# Redesigning an antibody Fv against CdiI

The target is CdiI from Gammaproteobacteria: MSSQPTLEEWNFQVLMLIQALVGAISANFRMIALLWDGDEWVLRFYLEESNEEDVEEIEDVVCQYTAYQGSSLRCRSELIVGRERLPGLSEVGRVVYRRRESFDI

The starting Fv, with heavy (H:) and light (L:) chains each numbered sequentially: VH: QVQLVQSGAEVKKPGASVKVSCKASGYNFTSFKMNWMRQAPGQGLEWMGWIIAKRSGIKYADKFQGRVTFTLDTSISTAYMELSRLRSDDTAVYYCARQDPELGGALDYWGQGTLVTVSS VL: DVVMTQSPLSLPVTLGQPASISCRSSQSLVDLLGKTRLHWYLQKPGQSPQLLIYKGSERASGVPDRFSGSGSGTDFTLKISRVEAEDVGVYYCMQSRQIPYTFGQGTKLEIK

Predicted complex (target, then binder):
């Protein structure tokens, strides 16, 4: 059973993800977060609607992110599509991007 | 009608460089990745990398990192591949191909190929 | 790297008979939308490759319906229901799930 990553490990992973995201984010991206699930890093992407070009961008981001670090990195990606209310910033690992949204009441 | 037209065959000596062009027409050049492949005589296809003007994106296959350079001239819808420090085993037909994300990243249109021969 | 393995590498076929080509990947080719990132190309003698099938089973524009693709995850098949003379060439599978993009070794289809 893996322990929680250190603060230094979290900071490094966040930096690597931010570097990979440069130029990749479209208006369809709602939120991007980095998580640790107890076994591996999780790159979670929230999109407003399904879009094959944006999914290709996500795959490129994940590829770049892993390329910075070498073959020992364990990670996966997750995609959430929809207009449902997003988790709060403190409710999911480290949020690296959050689109400015208007809420309907 | 999408068209990719490549520059003509080249004969080079070991240690030289070659620059192959690929002129695109019939689509929005800046919105699609342009991929480069090569095929040695009697052999299969080998991916070299891709470039896209949108977001200034570029990727090289590790095998070619440090020897290959992709560039674009968006004013004439033309992609370029330059391979330096040529060796005899770089003799191949070089292809450009457009990548369409709506087709799951398939290479839907290919140039006619450019033969590069490296010999002493 | 994702290794793509084709079989057979040589496929002599009698005109009018069916043909089948197998492609296996060393990793799943399913993307985040559940779509298969496996494509089939035909390279006719002296020509550039041309797209036949994308996303595992979708025919490209202008491709006859005698060509069909199937499979799941790591095992894929291209079928030709009735081989014609114009089908001669080398067939390649290719994955675009992750870089480097990789091709199978090719299957040379010939008329007996």
């Amino acid at each position: 059973m893996s322990s929680q990553p250190t603060l230094e490990e979290w900071n490094f992973q966040v930096l690597m993800l931010i570097q990979a995201l440069v130029g990749a984010i479209s208006a369809n991206f709602r939120m991007i977060a980095l998580l640790w699930d107890g076994d591996e890093w999780v790159l979670r992407f929230y999109l407003e609607e399904s879009n094959e070009e944006d999914v290709e961008e996500i795959e490129d981001v994940v590829c770049q992110y892993t390329a910075y670090q070498g073959s020992s990195l364990r990670c996966r990606s997750e995609l959430i599509v929809g207009r449902e209310r997003l988790p709060g910033l403190s409710e999911v690992g480290r949020v690296v991007y959050r689109r400015r949204e208007s809420f309907d009441i | 009608q999408v068209q990719l037209v490549q520059s003509g065959a080249e004969v080079k000596k070991p240690g030289a460089s070659v620059k192959v062009s690929c002129k695109a027409s019939g689509y929005n050049f800046t919105s699609f990745k342009m991929n480069w492949m090569r095929q040695a005589p009697g052999q299969g296809l080998e991916w070299m990398g891709w470039i896209i003007a949108k977001r200034s994106g570029i990727k090289y296959a590790d095998k070619f990192q440090g020897r290959v350079t992709f560039t674009l001239d968006t004013s004439i819808s033309t992609a370029y591949m330059e391979l330096s420090r040529l060796r005899s085993d770089d003799t191949a037909v070089y292809y450009c191909a457009r990548q369409d994300p709506e087709l799951g990243g398939a290479l839907d249109y290919w140039g006619q190929g450019t033969l590069v021969t490296v010999s002493s | 790297d994702v290794v793509m393995t084709q079989s057979p590498l040589s496929l002599p076929v009698t005109l009018g008979q069916p043909a089948s080509i197998s492609c296996r990947s060393s990793q799943s080719l399913v993307d985040l939308l559940g779509k298969t990132r496996l494509h089939w190309y035909l390279q006719k003698p002296g020509q550039s490759p041309q797209l036949l099938i994308y996303k595992g089973s979708e025919r490209a524009s202008g491709v006859p319906d005698r060509f069909s693709g199937s499979g799941s995850g790591t095992d894929f098949t291209l079928k030709i229901s009735r081989v014609e003379a114009e089908d001669v060439g080398v067939y390649y599978c290719m994955q675009s799930r992750q870089i480097p993009y990789t091709f199978g070794q090719g299957t040379k289809l010939e008329i007996k």

All structures and binding changes here come from computational prediction, and none has been measured.

1. H:K59N/L:R37D is a poorer predicted binder than the starting Fv, which remains the incumbent. H:Lys59 originally hydrogen-bonds to the target's Gln64 (target residues carry no prefix), while L:Arg37 grazes Glu52, Val55 and Glu56. The variant cannot be placed reliably. An aspartate near those glutamates could be repelled, but either substitution may be responsible.

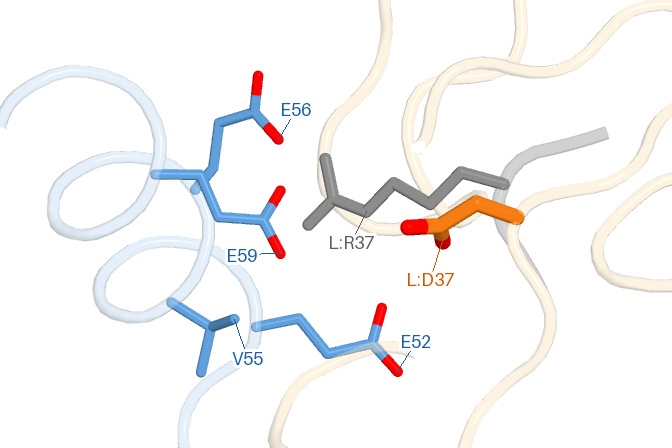
L:R37D near Glu52, Val55, Glu56 and Glu59, with the old side chain gray, the new one orange and target residues blue. The close-ups each come from a single predicted structure, whose polar contacts are dashed; the discussion ignores those that don't recur across predictions.

2. H:P101M/L:L33I also gives a poorer predicted binder. In the incumbent, H:Pro101 in CDR-H3 rests against Glu53, and L:Leu33 in CDR-L1 against Glu52, Val55 and Leu79. Methionine removes proline's backbone constraint, and isoleucine branches closer to the backbone than leucine. Either might disturb the fit, though there is no dependable pose to show how.

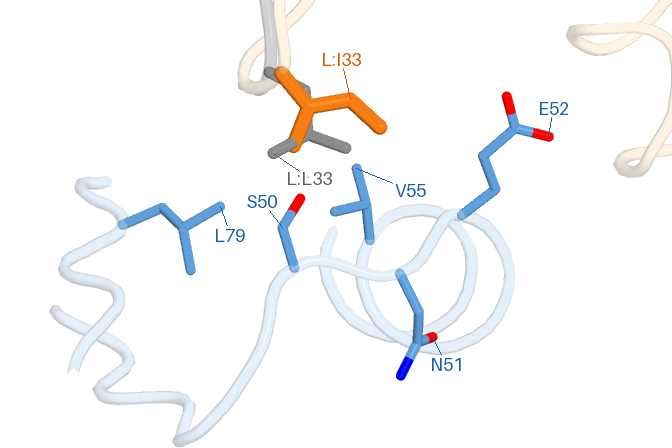
L:L33I beside Glu52, Val55 and Leu79.

3. H:G57F/H:E102L is a better predicted binder and becomes the incumbent. H:Gly57 in CDR-H2 has no consistent contact, whereas phenylalanine reaches Asp60, Cys63 and Gln64. In CDR-H3, a glutamate close to Glu52 gives way to a leucine lying against Glu53. Added packing and relief of charge repulsion could both help. Nearby, H:Lys54 switches its salt bridge from Glu53 to Glu57, and H:Arg55 trades packing against Gly23 and Glu57 for hydrogen bonds to Gln64 and the Ala20 backbone.

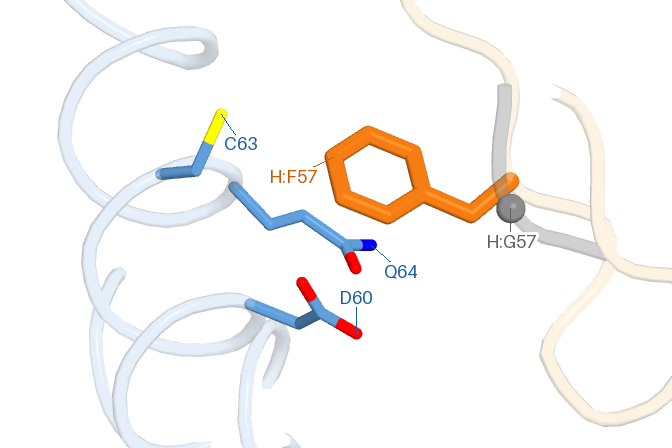
H:G57F beside Asp60, Cys63 and Gln64, with the old binder laid onto the new pose.

4. With H:L102E/L:L33Y, the Fv is a much poorer predicted binder. The design restores the acid at H:102 and puts a larger, hydroxyl-bearing ring where L:Leu33 meets Ser50, Glu52, Val55 and Leu79. Renewed repulsion and crowding are both plausible, but the new contacts are too uncertain to read.

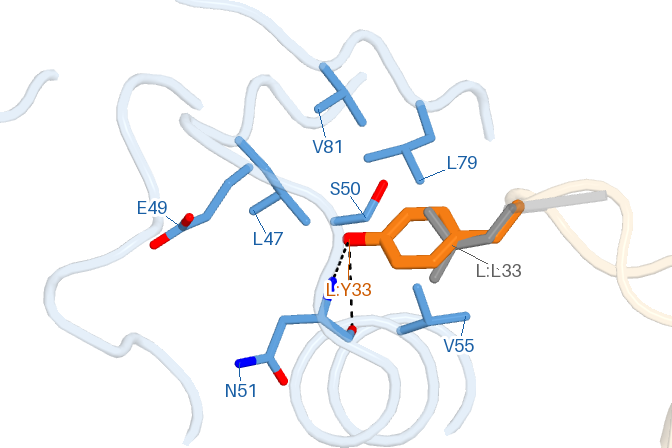
L:L33Y among target residues including Ser50, Val55, Leu79 and Val81.

5. H:F57L/L:I99P yields a better predicted binder, and both substitutions carry forward. H:Leu57 still covers Asp60 and Gln64 but gives up Cys63, which H:Lys59 now contacts, while H:Arg55 settles against Gly23 and Ala24. In CDR-L3, proline loses the glancing contact of L:Ile99 with Cys63. The smaller leucine may give its neighbors room, or proline may steady its loop; the pair does not separate these possibilities.

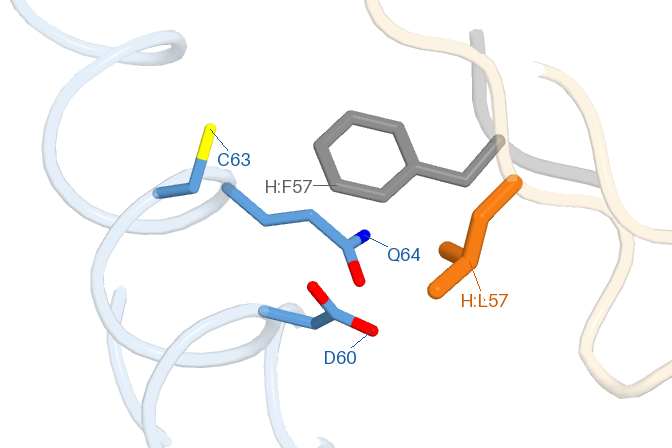
H:F57L beside Asp60, Cys63 and Gln64.

6. H:R55W/H:L102N is a much poorer predicted binder. The incumbent's H:Arg55 hydrogen-bonds to Gln64 and the backbone of Ala20 and Val22, lies along Gly23 and Ala24, and pairs with Glu57. Tryptophan has neither the charge nor the spread of hydrogen-bond donors to do all this. That is a likely cost, although the variant has no trustworthy pose and also replaces the leucine against Glu53.

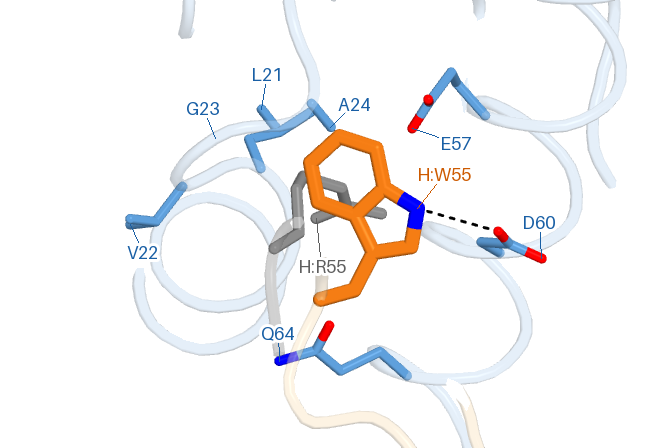
H:R55W near Val22, Gly23, Ala24, Glu57 and Gln64.

7. L:L33N/L:R97N makes a much poorer predicted binder. L:Asn33 hydrogen-bonds to Ser50 and still touches Val55, but lacks leucine's contacts with Glu52 and Leu79. In CDR-L3, L:Asn97 loses arginine's salt bridge to Glu59 and finds no lasting replacement. The new hydrogen bond apparently cannot make up for the combined loss of packing and charge pairing.

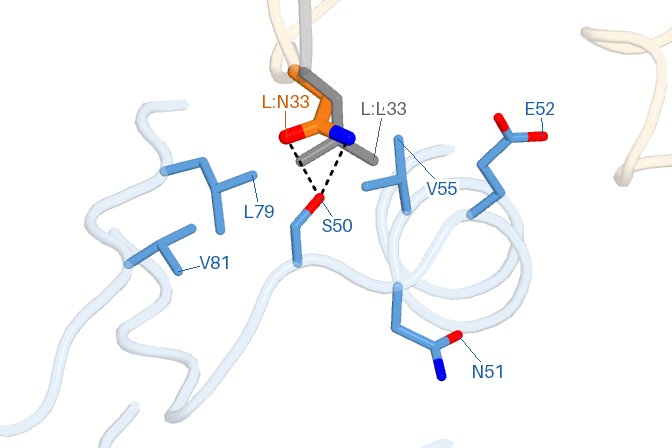
L:L33N beside Ser50, Glu52, Val55 and Leu79.

8. H:R55Y/L:R37N is likewise a much poorer predicted binder. It removes both the arginine linking Glu57 to the target's Gly23 loop and the one brushing Val55 and Glu59. The variant's placement is unresolved, but losing positive charge against an acidic surface is a reasonable explanation. As in design 6, the aromatic at H:55 is not tested alone.

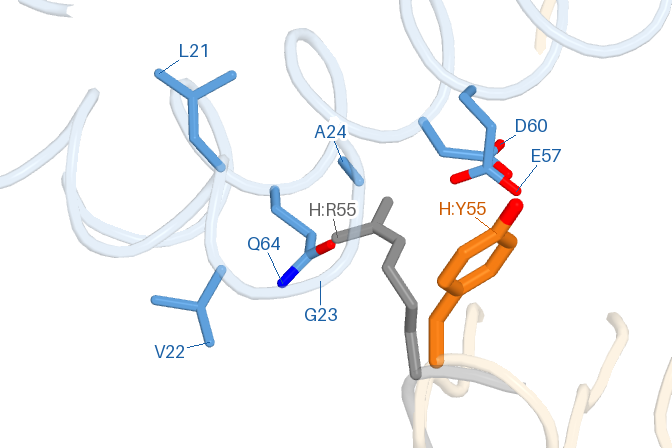
H:R55Y near Gly23, Ala24, Glu57 and Gln64, with the variant laid onto the earlier design's pose.

9. H:I52K/L:T36N is a better predicted binder and takes over as incumbent. H:Ile52 in CDR-H2 makes no stable contact, but lysine there forms salt bridges with Glu56, Glu57 and Asp60. These acids cluster on a target helix, a natural setting for a long, flexible cation. L:36 has no steady contact before or after, so the contacts point toward the lysine, though no design isolates it.

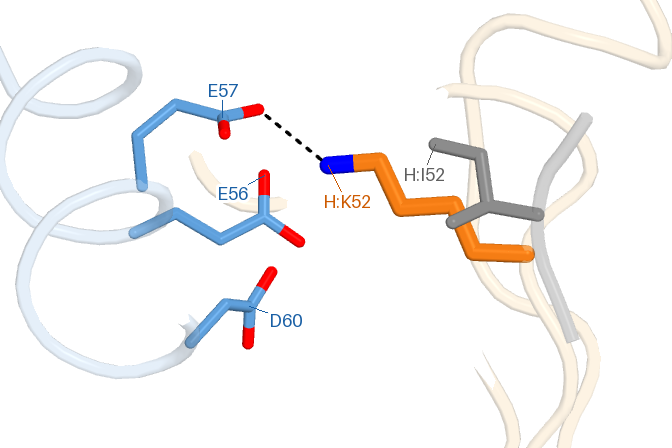
H:I52K beside Glu56, Glu57 and Asp60.

10. H:K52R/H:L102D is a comparable predicted binder, so the incumbent stays. H:Arg52 keeps the bridges to Glu57 and Asp60 but not Glu56. H:Asp102 puts a negative charge near Glu53, where leucine now makes only light contact, and L:Asp31 ends up close to Glu52. These contacts look less favorable and do not explain the level result.

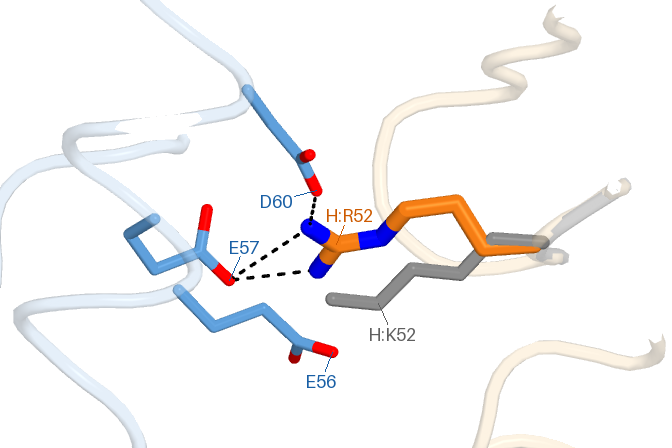
H:K52R beside Glu56, Glu57 and Asp60.

11. H:W50R/H:G104R produces a poorer predicted binder. H:Trp50 only skims Asp60, as H:Gly104 does Glu52, while the new arginines bridge to Asp60 and Glu56 respectively. L:Arg37 also pairs with Glu56. However, H:Lys52 loses its bridges to both acids, and H:Lys33 loses its packing against Glu56. The added cations seem to compete for partners that are already engaged.

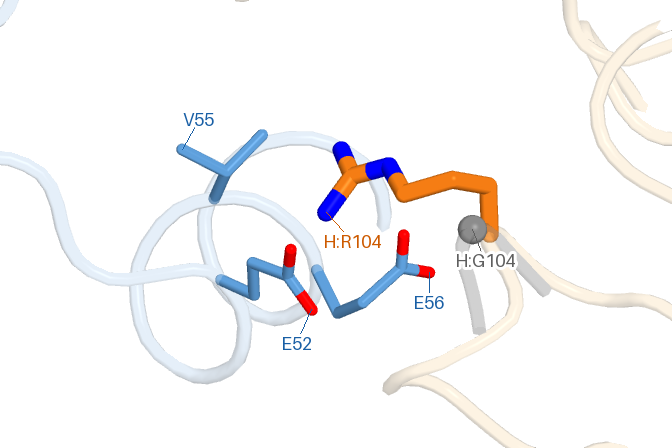
H:G104R near Glu52, Val55 and Glu56.

12. H:P101A/L:L33I is about as good a predicted binder as the incumbent and is not kept. Alanine preserves proline's contacts with Glu53 and Glu56, while isoleucine holds Glu52 and Val55 but lets go of Ser50 and Leu79. Isoleucine is thus tolerated here, which casts some suspicion on the methionine in design 2, although the surrounding sequence differs.

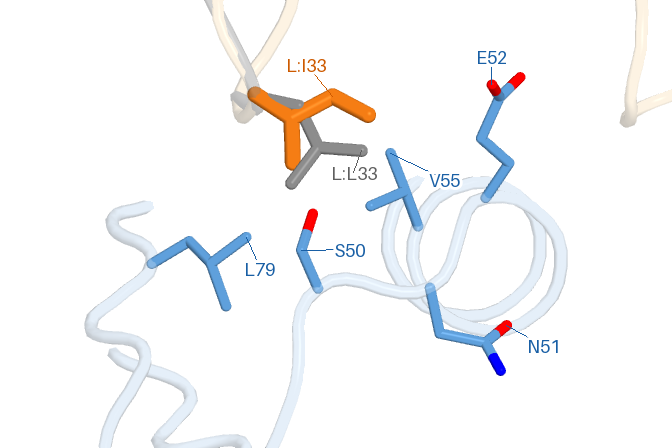
L:L33I beside Ser50, Glu52, Val55 and Leu79.

13. H:K33R/L:L33F is a much poorer predicted binder. In CDR-H1, arginine keeps lysine's bridge to Asp60 but pairs with Glu59 in place of Glu56. L:Phe33 gains Val81 and loses Glu52. Elsewhere, H:Leu102 gains packing against Glu53, but H:Arg55 leaves Gly23 and Ala24, and H:Lys59 leaves Cys63. The larger side chains may shift how the whole Fv sits.

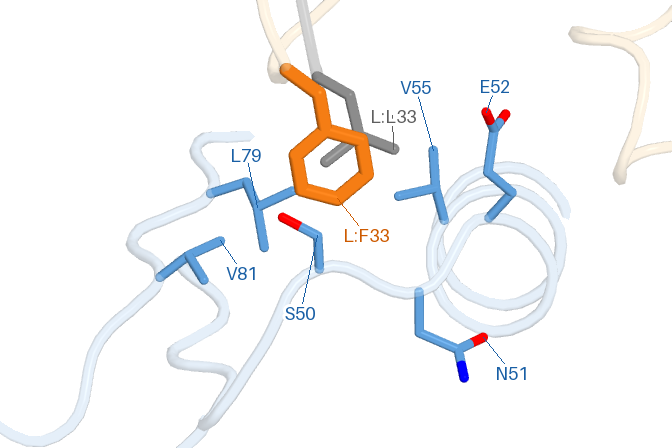
L:L33F beside Ser50, Glu52, Val55, Leu79 and Val81.

14. H:L57G/L:L33F also proves a much poorer predicted binder. Glycine removes the side chain covering Asp60 and Gln64, and phenylalanine again replaces the leucine beside Val55 and Leu79. No reliable pose emerges. Every design with an aromatic at L:33 has fallen well behind, suggesting limited room, though each carries a second substitution.

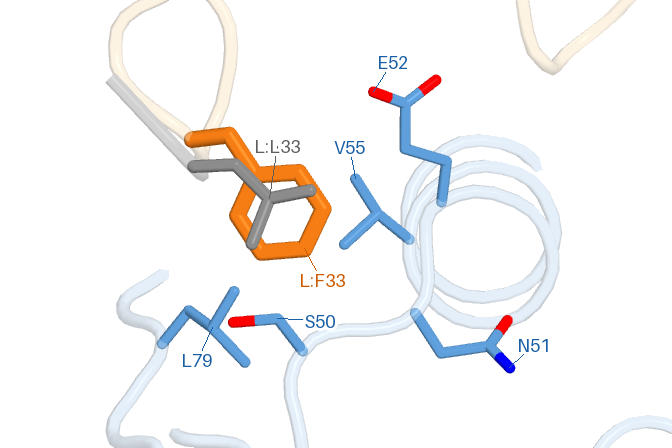
L:L33F near Ser50, Glu52, Val55 and Leu79.

15. H:K33R/L:L32I gives a poorer predicted binder. L:Ile32 contacts Val55 and Leu79, where leucine contacts Glu78 and Leu79. H:Arg33 again moves a bridge from Glu56 to Glu59, and the wider changes of design 13 recur: packing is gained at Glu53 and lost at Gly23, Ala24 and Cys63. That repetition implicates the shared arginine in the rearrangement.

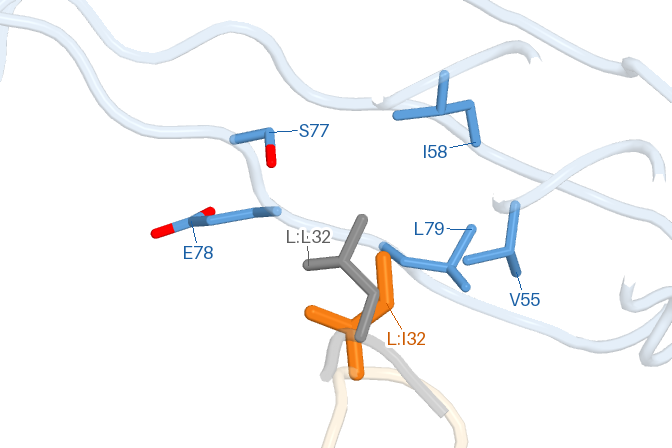
L:L32I beside Val55, Ile58, Ser77, Glu78 and Leu79.

16. H:K59R/H:P101R is a poorer predicted binder. H:Arg59 keeps lysine's contact with Cys63, reaches Ala67, and hydrogen-bonds to Thr66 and the Cys63 backbone. H:Trp50 and L:Pro99 also meet Cys63, and H:Arg55 bonds to the Val22 backbone. Toward the helix's other end, H:Arg101 retains Glu56 but loses Glu53, H:Lys33 loses packing against Glu56, and L:Leu33 leaves Ser50 and Glu52. The gains at one end appear not to repay the losses at the other.

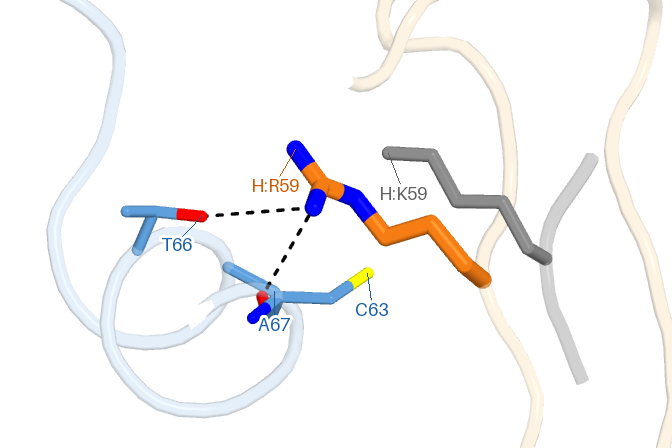
H:K59R beside Cys63, Thr66 and Ala67.

Design 9 is the best overall, carrying H:I52K/H:G57L/H:E102L/L:T36N/L:I99P. It is a much better predicted binder than the starting Fv, and its interface is modelled with moderate confidence.

Its sequence: VH: QVQLVQSGAEVKKPGASVKVSCKASGYNFTSFKMNWMRQAPGQGLEWMGWIKAKRSLIKYADKFQGRVTFTLDTSISTAYMELSRLRSDDTAVYYCARQDPLLGGALDYWGQGTLVTVSS VL: DVVMTQSPLSLPVTLGQPASISCRSSQSLVDLLGKNRLHWYLQKPGQSPQLLIYKGSERASGVPDRFSGSGSGTDFTLKISRVEAEDVGVYYCMQSRQPPYTFGQGTKLEIK

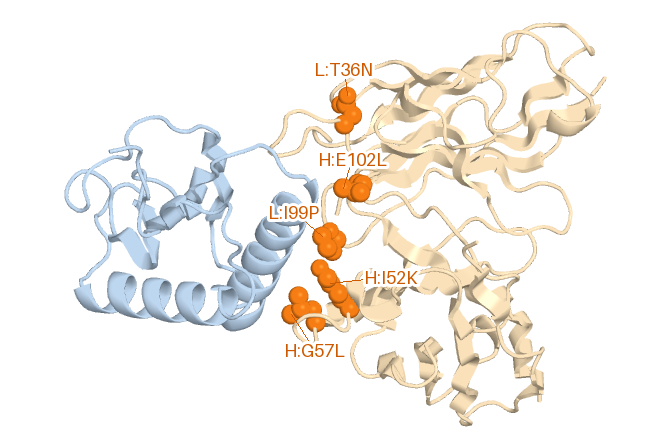
The final complex, with the target pale blue, the binder pale orange and side chains that differ from the start as orange spheres.

The predictions favor well-placed positive charges along CdiI's acidic helix. H:Lys33 pairs with Glu56 and Asp60, H:Lys52 with those acids and Glu57, and H:Lys54 with Glu57. H:Arg55 combines a bridge to Glu57 with contacts to Ala20, Gly23 and Ala24. The light chain adds L:Lys55 at Glu52 and L:Arg37 at Glu59. Lysine appears preferable at H:33, whereas H:52 seems to accept arginine too.

Around these charges, the predictions favor modestly sized nonpolar side chains: leucines at L:32 and L:33 against Leu79, leucine at H:57 over Asp60 and Gln64, and proline or alanine at H:101. Leucine is retained at H:102, but the evidence against an acid there is mixed.

Since every design pairs its substitutions, the cautions are provisional. The predictions argue against aromatics at L:33 or H:55, against removing the interface arginines, and against adding cations that compete for acids already paired.